A binder at this site on prefoldin subunit 1 from Brettanomyces had to cover two kinds of surface at once: a helical face that mixed aliphatic and charged side chains, and a β-sheet with an open edge and exposed aromatic rings. Every structure described here was computed, and every outcome was derived from those models without measurement.

Target sequence: MNNQLQSQKSDLQNANVVLSDLTIRNQLIDVSLKELQNSTNEVVWESCGKAFMKVGSKQYTTKLESEKKDNSNLINDVNKKKNYLETSINNTVDNMNKVLDRIEQAHQASA

Starting minibinder: SSEIVTIEGANIRVILVVGEEATPPVLIPDGDSPTIIFPVRKEDYESKSIEEILEELKADFEESLAAATDPEEREVLQLAIDNLEQLLEELRNQ

The two are predicted to dock like this:
């Protein structure tokens, strides 16, 4: 039970890290999409290692929109896992408290 | 969450996106007035001046220019480098 609680809390912490990373990436995508909407240029230059690669502005916009959609779906899935983990942790703690209460009551009854 | 810092010069705009990771910049060459979206780490943003950050960006573009053989790539990098130097001069004179 203690090992289960530790594993559950570790999984919850990992879920929070993933949510933070995905949220920050979508905020960067939003900035990029706003600037592409304000620009009349037909191309952008994306860094790839030391080189810069020419990419069509519409093609790049579509790529970013697709990534944002995928990230949003992952955020939803991770939030579901987080909710299950929070419930599981609460149940584990409640069960531990019930066991401790039964031990305390048994101790007091024999006294 | 990300912090957005816009540095506007006469012929260039640099948008710093302050967050968890530094990622490679994106260059939008809008005629003679490029926009550069530059994701930087929060730790770097908090420990460096804006001038230092822009000097490093310029140095990264200079390295890319030295390795580039495509004439169109070289032209856009040279424009970005020249306009970053102008922005740095503008900041030094404020």

The binder's third strand paired with the target's backbone at W45. Its other strands lay against the target helix bearing L28, V31 and E35, and two of its helices met target W45, K50, F52 and K54. Each mutant was built on the current lead, initially the starting design, and its replacements were carried forward only if it became the lead. All replacements were in the binder.

The first mutant combined I37L, at a strand position touching target S32 and E35, with A59R, which lay away from the target. It underperformed in silico. L37 reached only S32, and binder E63 lost its salt bridge to target K50. Leucine's different branching may have fitted the helix less well, although R59 could also have contributed.

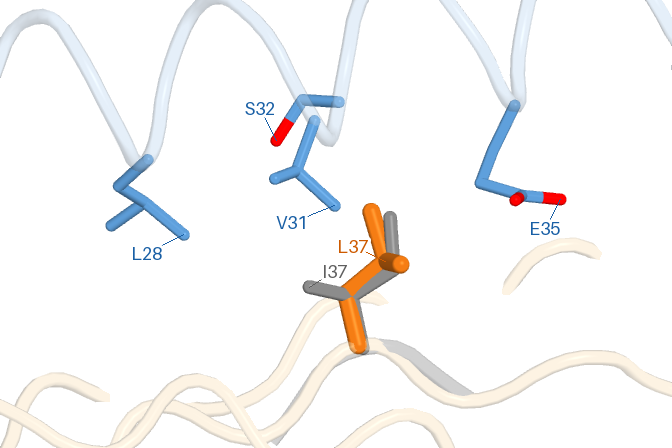
I37L near target L28, V31, S32 and E35, with the old side chain gray, the new one orange and target residues blue. In every panel, a dashed line is a polar contact in that particular model; the text counts only contacts that most of the models share.

P34L and A67E altered strand and helix residues that had no steady target contact. The pair was predicted to be advantageous and became the lead. L34 stayed off the interface, E67 grazed target K50, and binder P25 and L27 gained contact with target F52. An acid near that lysine and closer packing on the ring were both plausible causes.

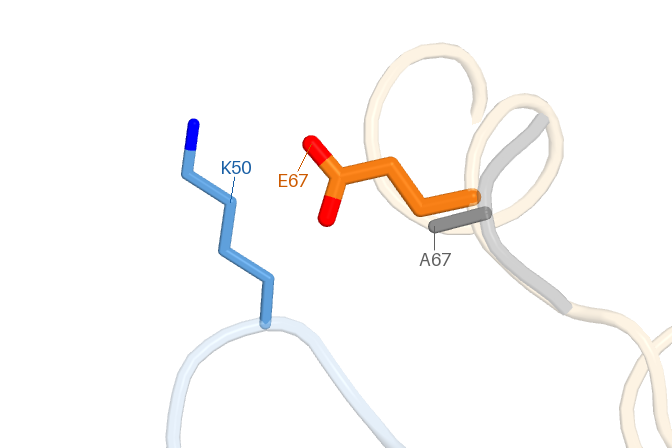
A67E beside target K50.

I4V shortened a residue touching target V31, E20N changed a loop residue resting on target I24, and F38M lay outside the interface. The result was a predicted gain, and all three were retained. V4 still met V31, while N20 hydrogen-bonded to target S20 and D21. A neutral amide probably suited the neighborhood of D21 better than another acid, though its effect was not isolated.

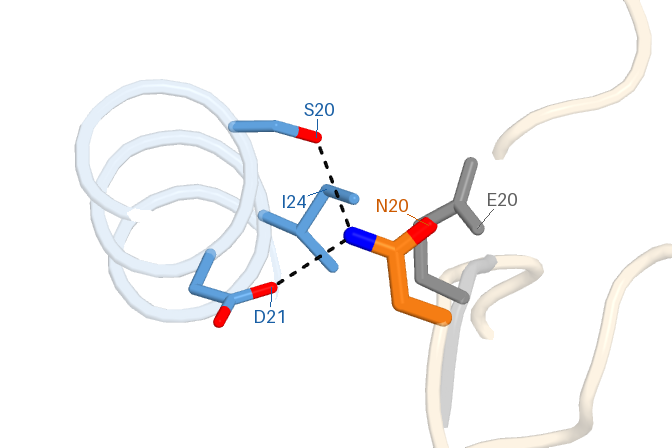
E20N with target S20, D21 and I24.

E3D, at a noncontacting position, accompanied E72A and E73I in the third helix. Both helix glutamates had touched target W45; E72 also paired with target K54, and E73 contacted target F52 and hydrogen-bonded to its backbone. This mutant was computed to be unfavorable. D3 brushed target Q27, but A72 and I73 kept only W45, suggesting that nonpolar contact could not replace the polar bonds.

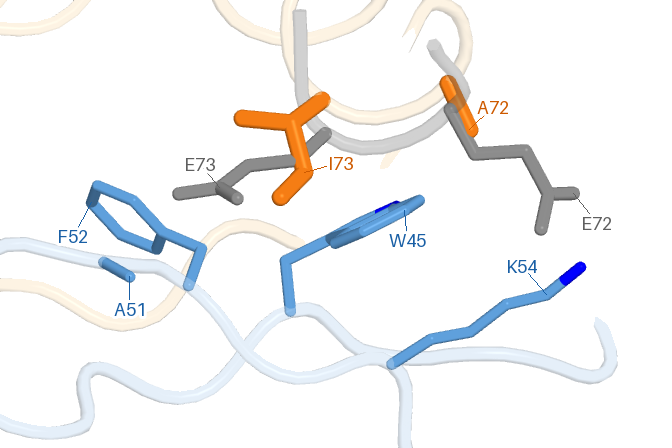
E73I and E72A near target W45, A51, F52 and K54.

V17I, L27F and S64V came next. V17 had touched target L28 and V31, L27 lay on the paired strand against target W45 and F52, and S64 hydrogen-bonded to the backbone of target K50. A large predicted loss followed. F27 preserved the leucine's contacts, but I17 lost L28, and V64 traded the hydrogen bond for contact with F52. The missing hydroxyl or the added bulk may have been responsible.

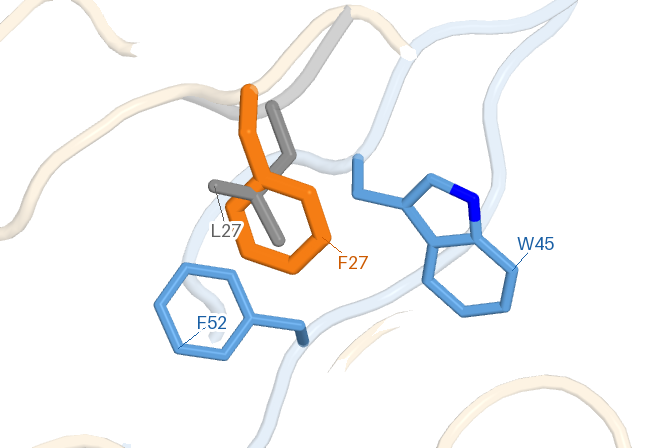
L27F against target W45 and F52.

P25L, I37K and P39L replaced residues that touched, respectively, target F52, the target's V31/S32/E35 patch, and target L28. They were predicted to be damaging. L25 gained backbone bonding to target S47, but K37 kept only a hydrogen bond to S32, and L39 left the interface. Reduced nonpolar cover of the helix probably outweighed the new bonds.

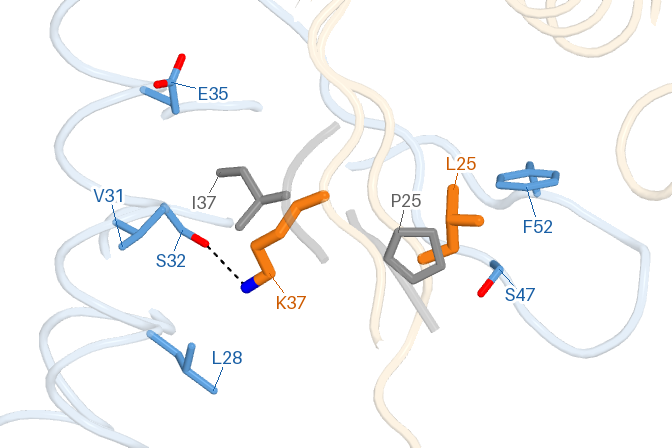
P25L and I37K with target L28, V31, S32, E35, S47 and F52.

V18W enlarged a noncontacting strand residue, and D30L removed a hydrogen bond to target T40. The lead outperformed this mutant in silico. W18 only skimmed target I24, while L30 lay against target N41, to which binder P29 no longer bonded. Leucine may have been a poor match for this polar loop.

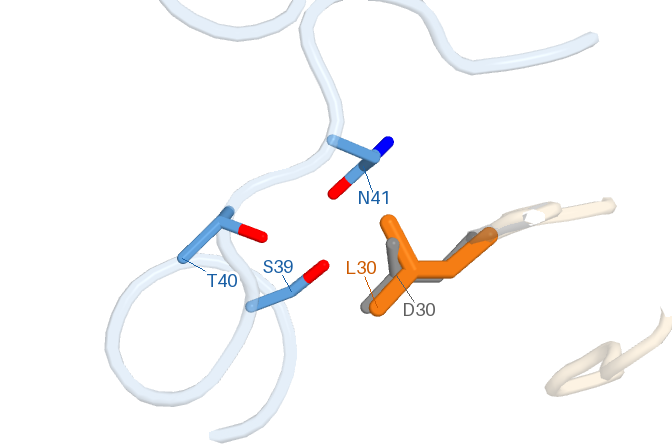
D30L beside target S39, T40 and N41.

P29R altered a residue that touched target W45 and bonded to N41; it came with I37V at the helical patch and E73D beside target W45 and F52. The combination was predicted to be harmful. R29 lost W45, V37 retained only target V31, and D73 hydrogen-bonded to W45 but lost F52. The shorter side chains at 37 and 73 apparently could not span the same surfaces.

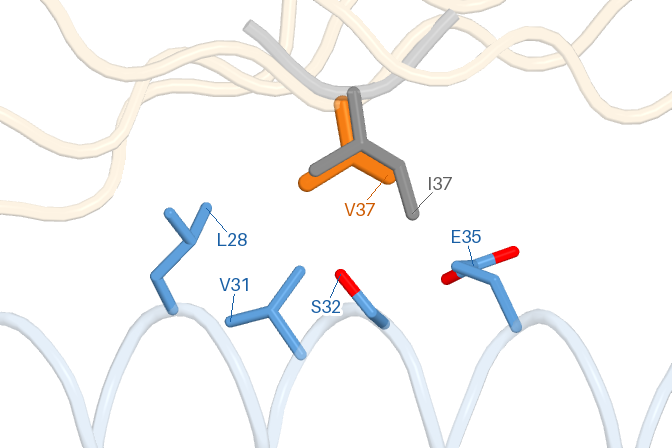
I37V near target L28, V31, S32 and E35.

V17Y and I37N changed two aliphatic contacts with the target helix, and E73W replaced the glutamate bonded to the target's F52 backbone. This was computed to be strongly unfavorable. Y17 and N37 both lost target V31, with N37 only hydrogen-bonding to S32. W73 touched both target rings but lacked the backbone bond, so ring contact alone seemed insufficient to offset the losses.

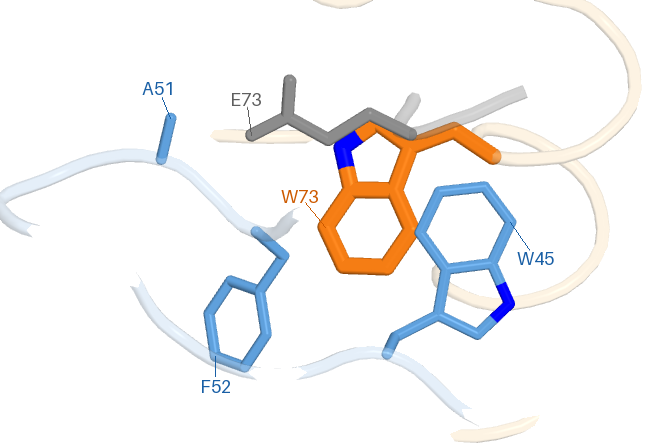
E73W with target W45, A51 and F52.

E3L lay off the interface, I37H again altered the contact with target V31, S32 and E35, and V76L enlarged a helix residue touching target W45. The mutant underperformed badly in silico. L76 additionally reached target F52, and H37 kept S32 and E35, but neither H37 nor binder V4 touched V31. Uncovering that valine was a possible cause, and binder L27 also lost W45.

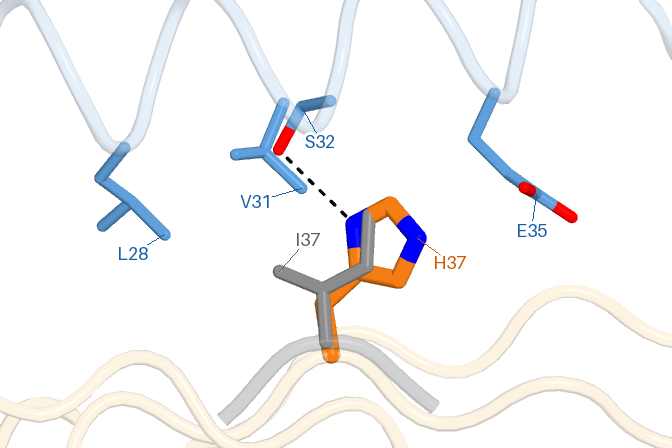
H37, introduced by I37H, near target L28, V31, S32 and E35.

P24S changed a loop contact with target S47, while L27I and P29K changed strand residues lying on target W45. These were predicted to be tolerated, and the lead stood. S24 hydrogen-bonded to S47. Both strand side chains left W45, but I27 kept its backbone pairing and its contact with target F52, and K29 paired with the backbone of target V43, which perhaps compensated.

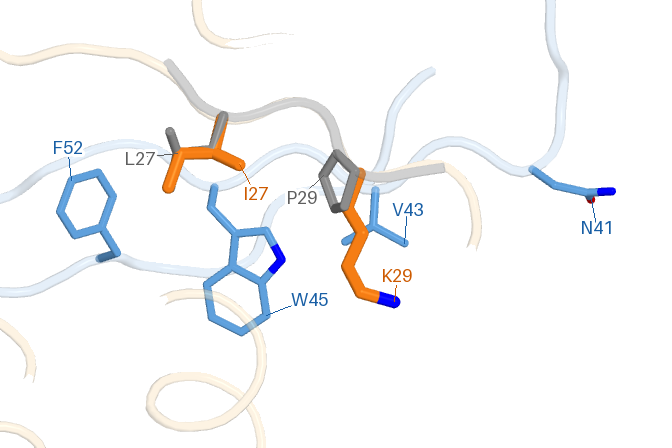
L27I and P29K with target N41, V43, W45 and F52.

G19W and V26Y placed large rings where glycine had grazed target I24 and valine had touched target Y60. The predicted loss was large. W19 settled against I24, and Y26 reached target L28 and E46 and hydrogen-bonded to Y60. These added contacts did not explain the result; crowding or strain in the binder was possible.

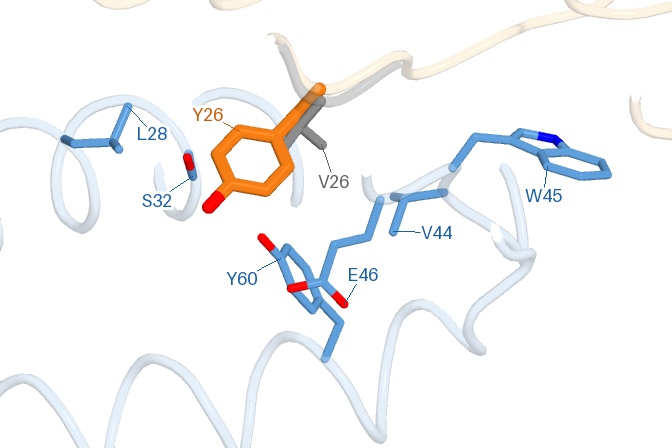
V26Y among target L28, S32, V44, W45, E46 and Y60.

L27N, D30E and E73D altered the leucine on target W45 and F52, the aspartate bonded to target T40, and the glutamate bonded to the F52 backbone. Together they were predicted to be severely damaging. E30 bonded extensively to the target's S39–N41 loop, yet N27 lost side-chain contact with W45 and D73 again lost F52. A more polar, less complete cover for the rings was the likely liability.

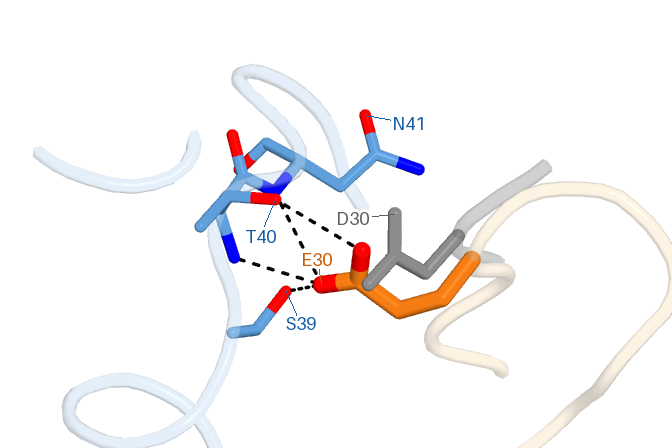
D30E beside target S39, T40 and N41.

R13Q and E72D changed the binder's salt-bridge partners for target E35 and K54, respectively. They were predicted to be harmless but did not displace the lead. Q13 hydrogen-bonded to E35, and D72 kept both the K54 bridge and contact with target W45. Charge thus appeared dispensable at 13, and a shorter acid adequate at 72.

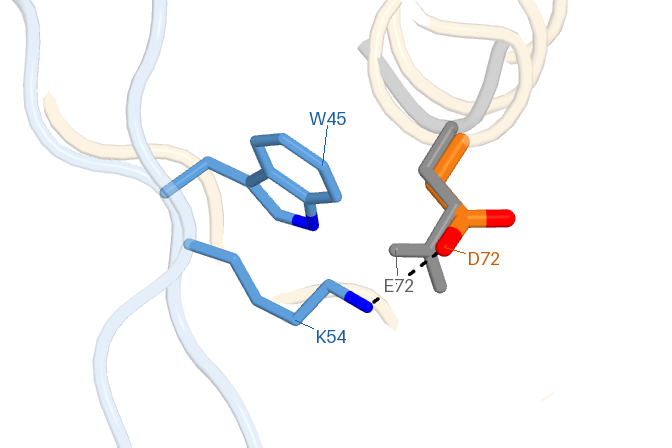
E72D with target W45 and K54.

G19N, P24V and P25M replaced residues near target I24, S47 and F52, respectively. The computed outcome was essentially neutral, leaving the lead in place. N19 still grazed I24, V24 shifted to target E46, and M25 kept F52 while pairing with the S47 backbone. That pairing, made possible by an amide hydrogen that proline lacks, may have offset binder V4 and I15 losing target V31.

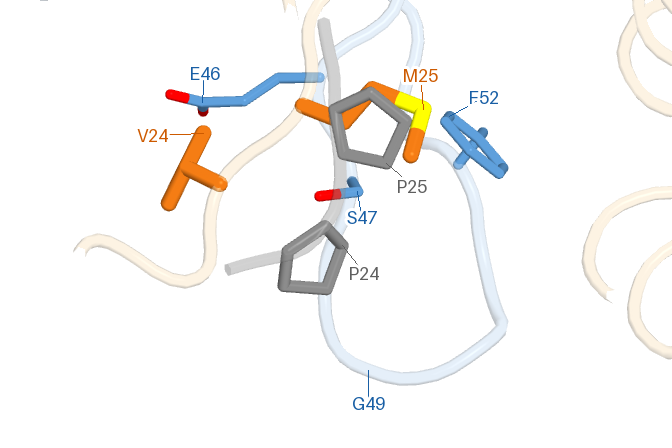
P25M and P24V near target E46, S47, G49 and F52.

D30N neutralized the residue bonded to target T40, while F61M and L77F changed two helix residues touching target F52. This mutant gave a predicted loss. N30 and F77 kept their partners, but M61 scarcely reached F52, and binder E73 lost its packing there. A poorer fit around that ring seemed the likeliest explanation.

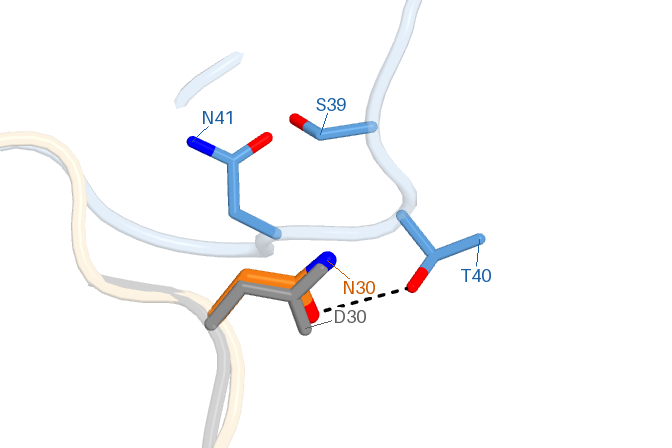
D30N with target S39, T40 and N41.

R13H replaced the arginine paired with target E35, I28F enlarged a strand residue touching target L36 and V44, and P39M changed a contact with target L28. The set was predicted to be helpful and became the lead. H13 made no steady contact, but F28 extended to target S32, E35 and Y60, and M39 added target I24. Binder E21 also formed a salt bridge with target R25. The phenyl ring probably filled space between the target's helices and sheet, although its share of the gain was not isolated.

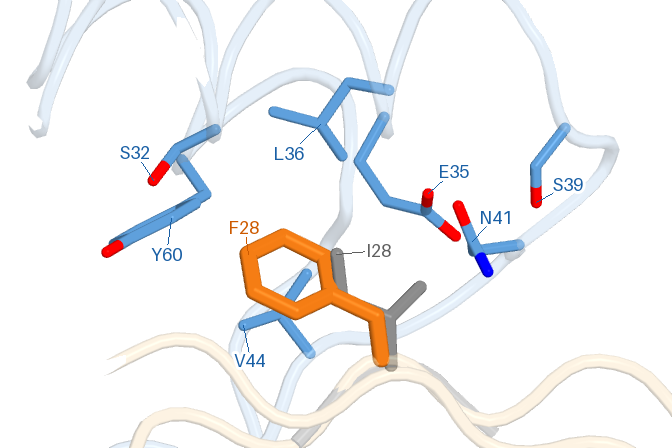
I28F among target S32, E35, L36, S39, N41, V44 and Y60.

This lead was the best design overall and far outperformed the starting design in silico, with a confidently modelled interface. It carried I4V, R13H, E20N, I28F, P34L, F38M, P39M and A67E.

Final sequence: SSEVVTIEGANIHVILVVGNEATPPVLFPDGDSLTIIMMVRKEDYESKSIEEILEELKADFEESLAEATDPEEREVLQLAIDNLEQLLEELRNQ

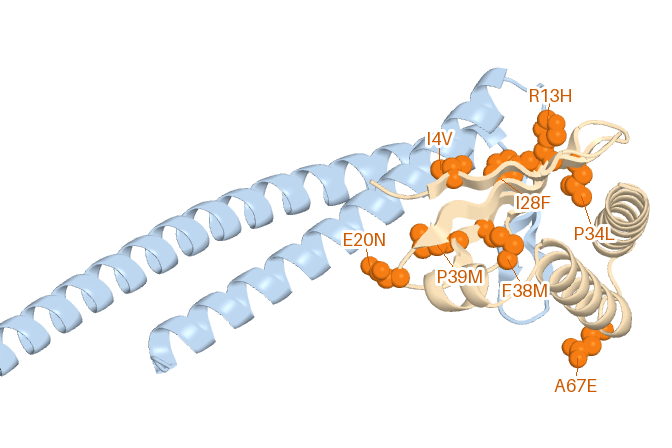
The final complex, with the target pale blue, the binder pale orange and side chains that differ from the start shown as orange spheres.

Because replacements were always made in groups, preferences at single positions remained inferences. The predictions favored a binder strand paired with target W45, with leucine or isoleucine at 27 and phenylalanine at 28. Against the target helix they favored V17, I37 and M39 for nonpolar cover, with a neutral amide at 20 near target S20 and D21. Around target W45 and F52 they favored F61, V76 and L77, together with a glutamate at 73 that reached the F52 backbone. Serine at 64 and acids at 63, 67 and 72 complemented target K50 and K54.

Binder positions 13, 24 and 25 appeared more permissive. Every mutant that replaced V17, D30, I37 or E73 underperformed in silico, as did those with phenylalanine or asparagine at 27 or with large rings at 19 and 26 together. The predictions therefore argued against trading fitted nonpolar contacts for extra hydrogen bonds, and against adding bulk where the target offered no evident room.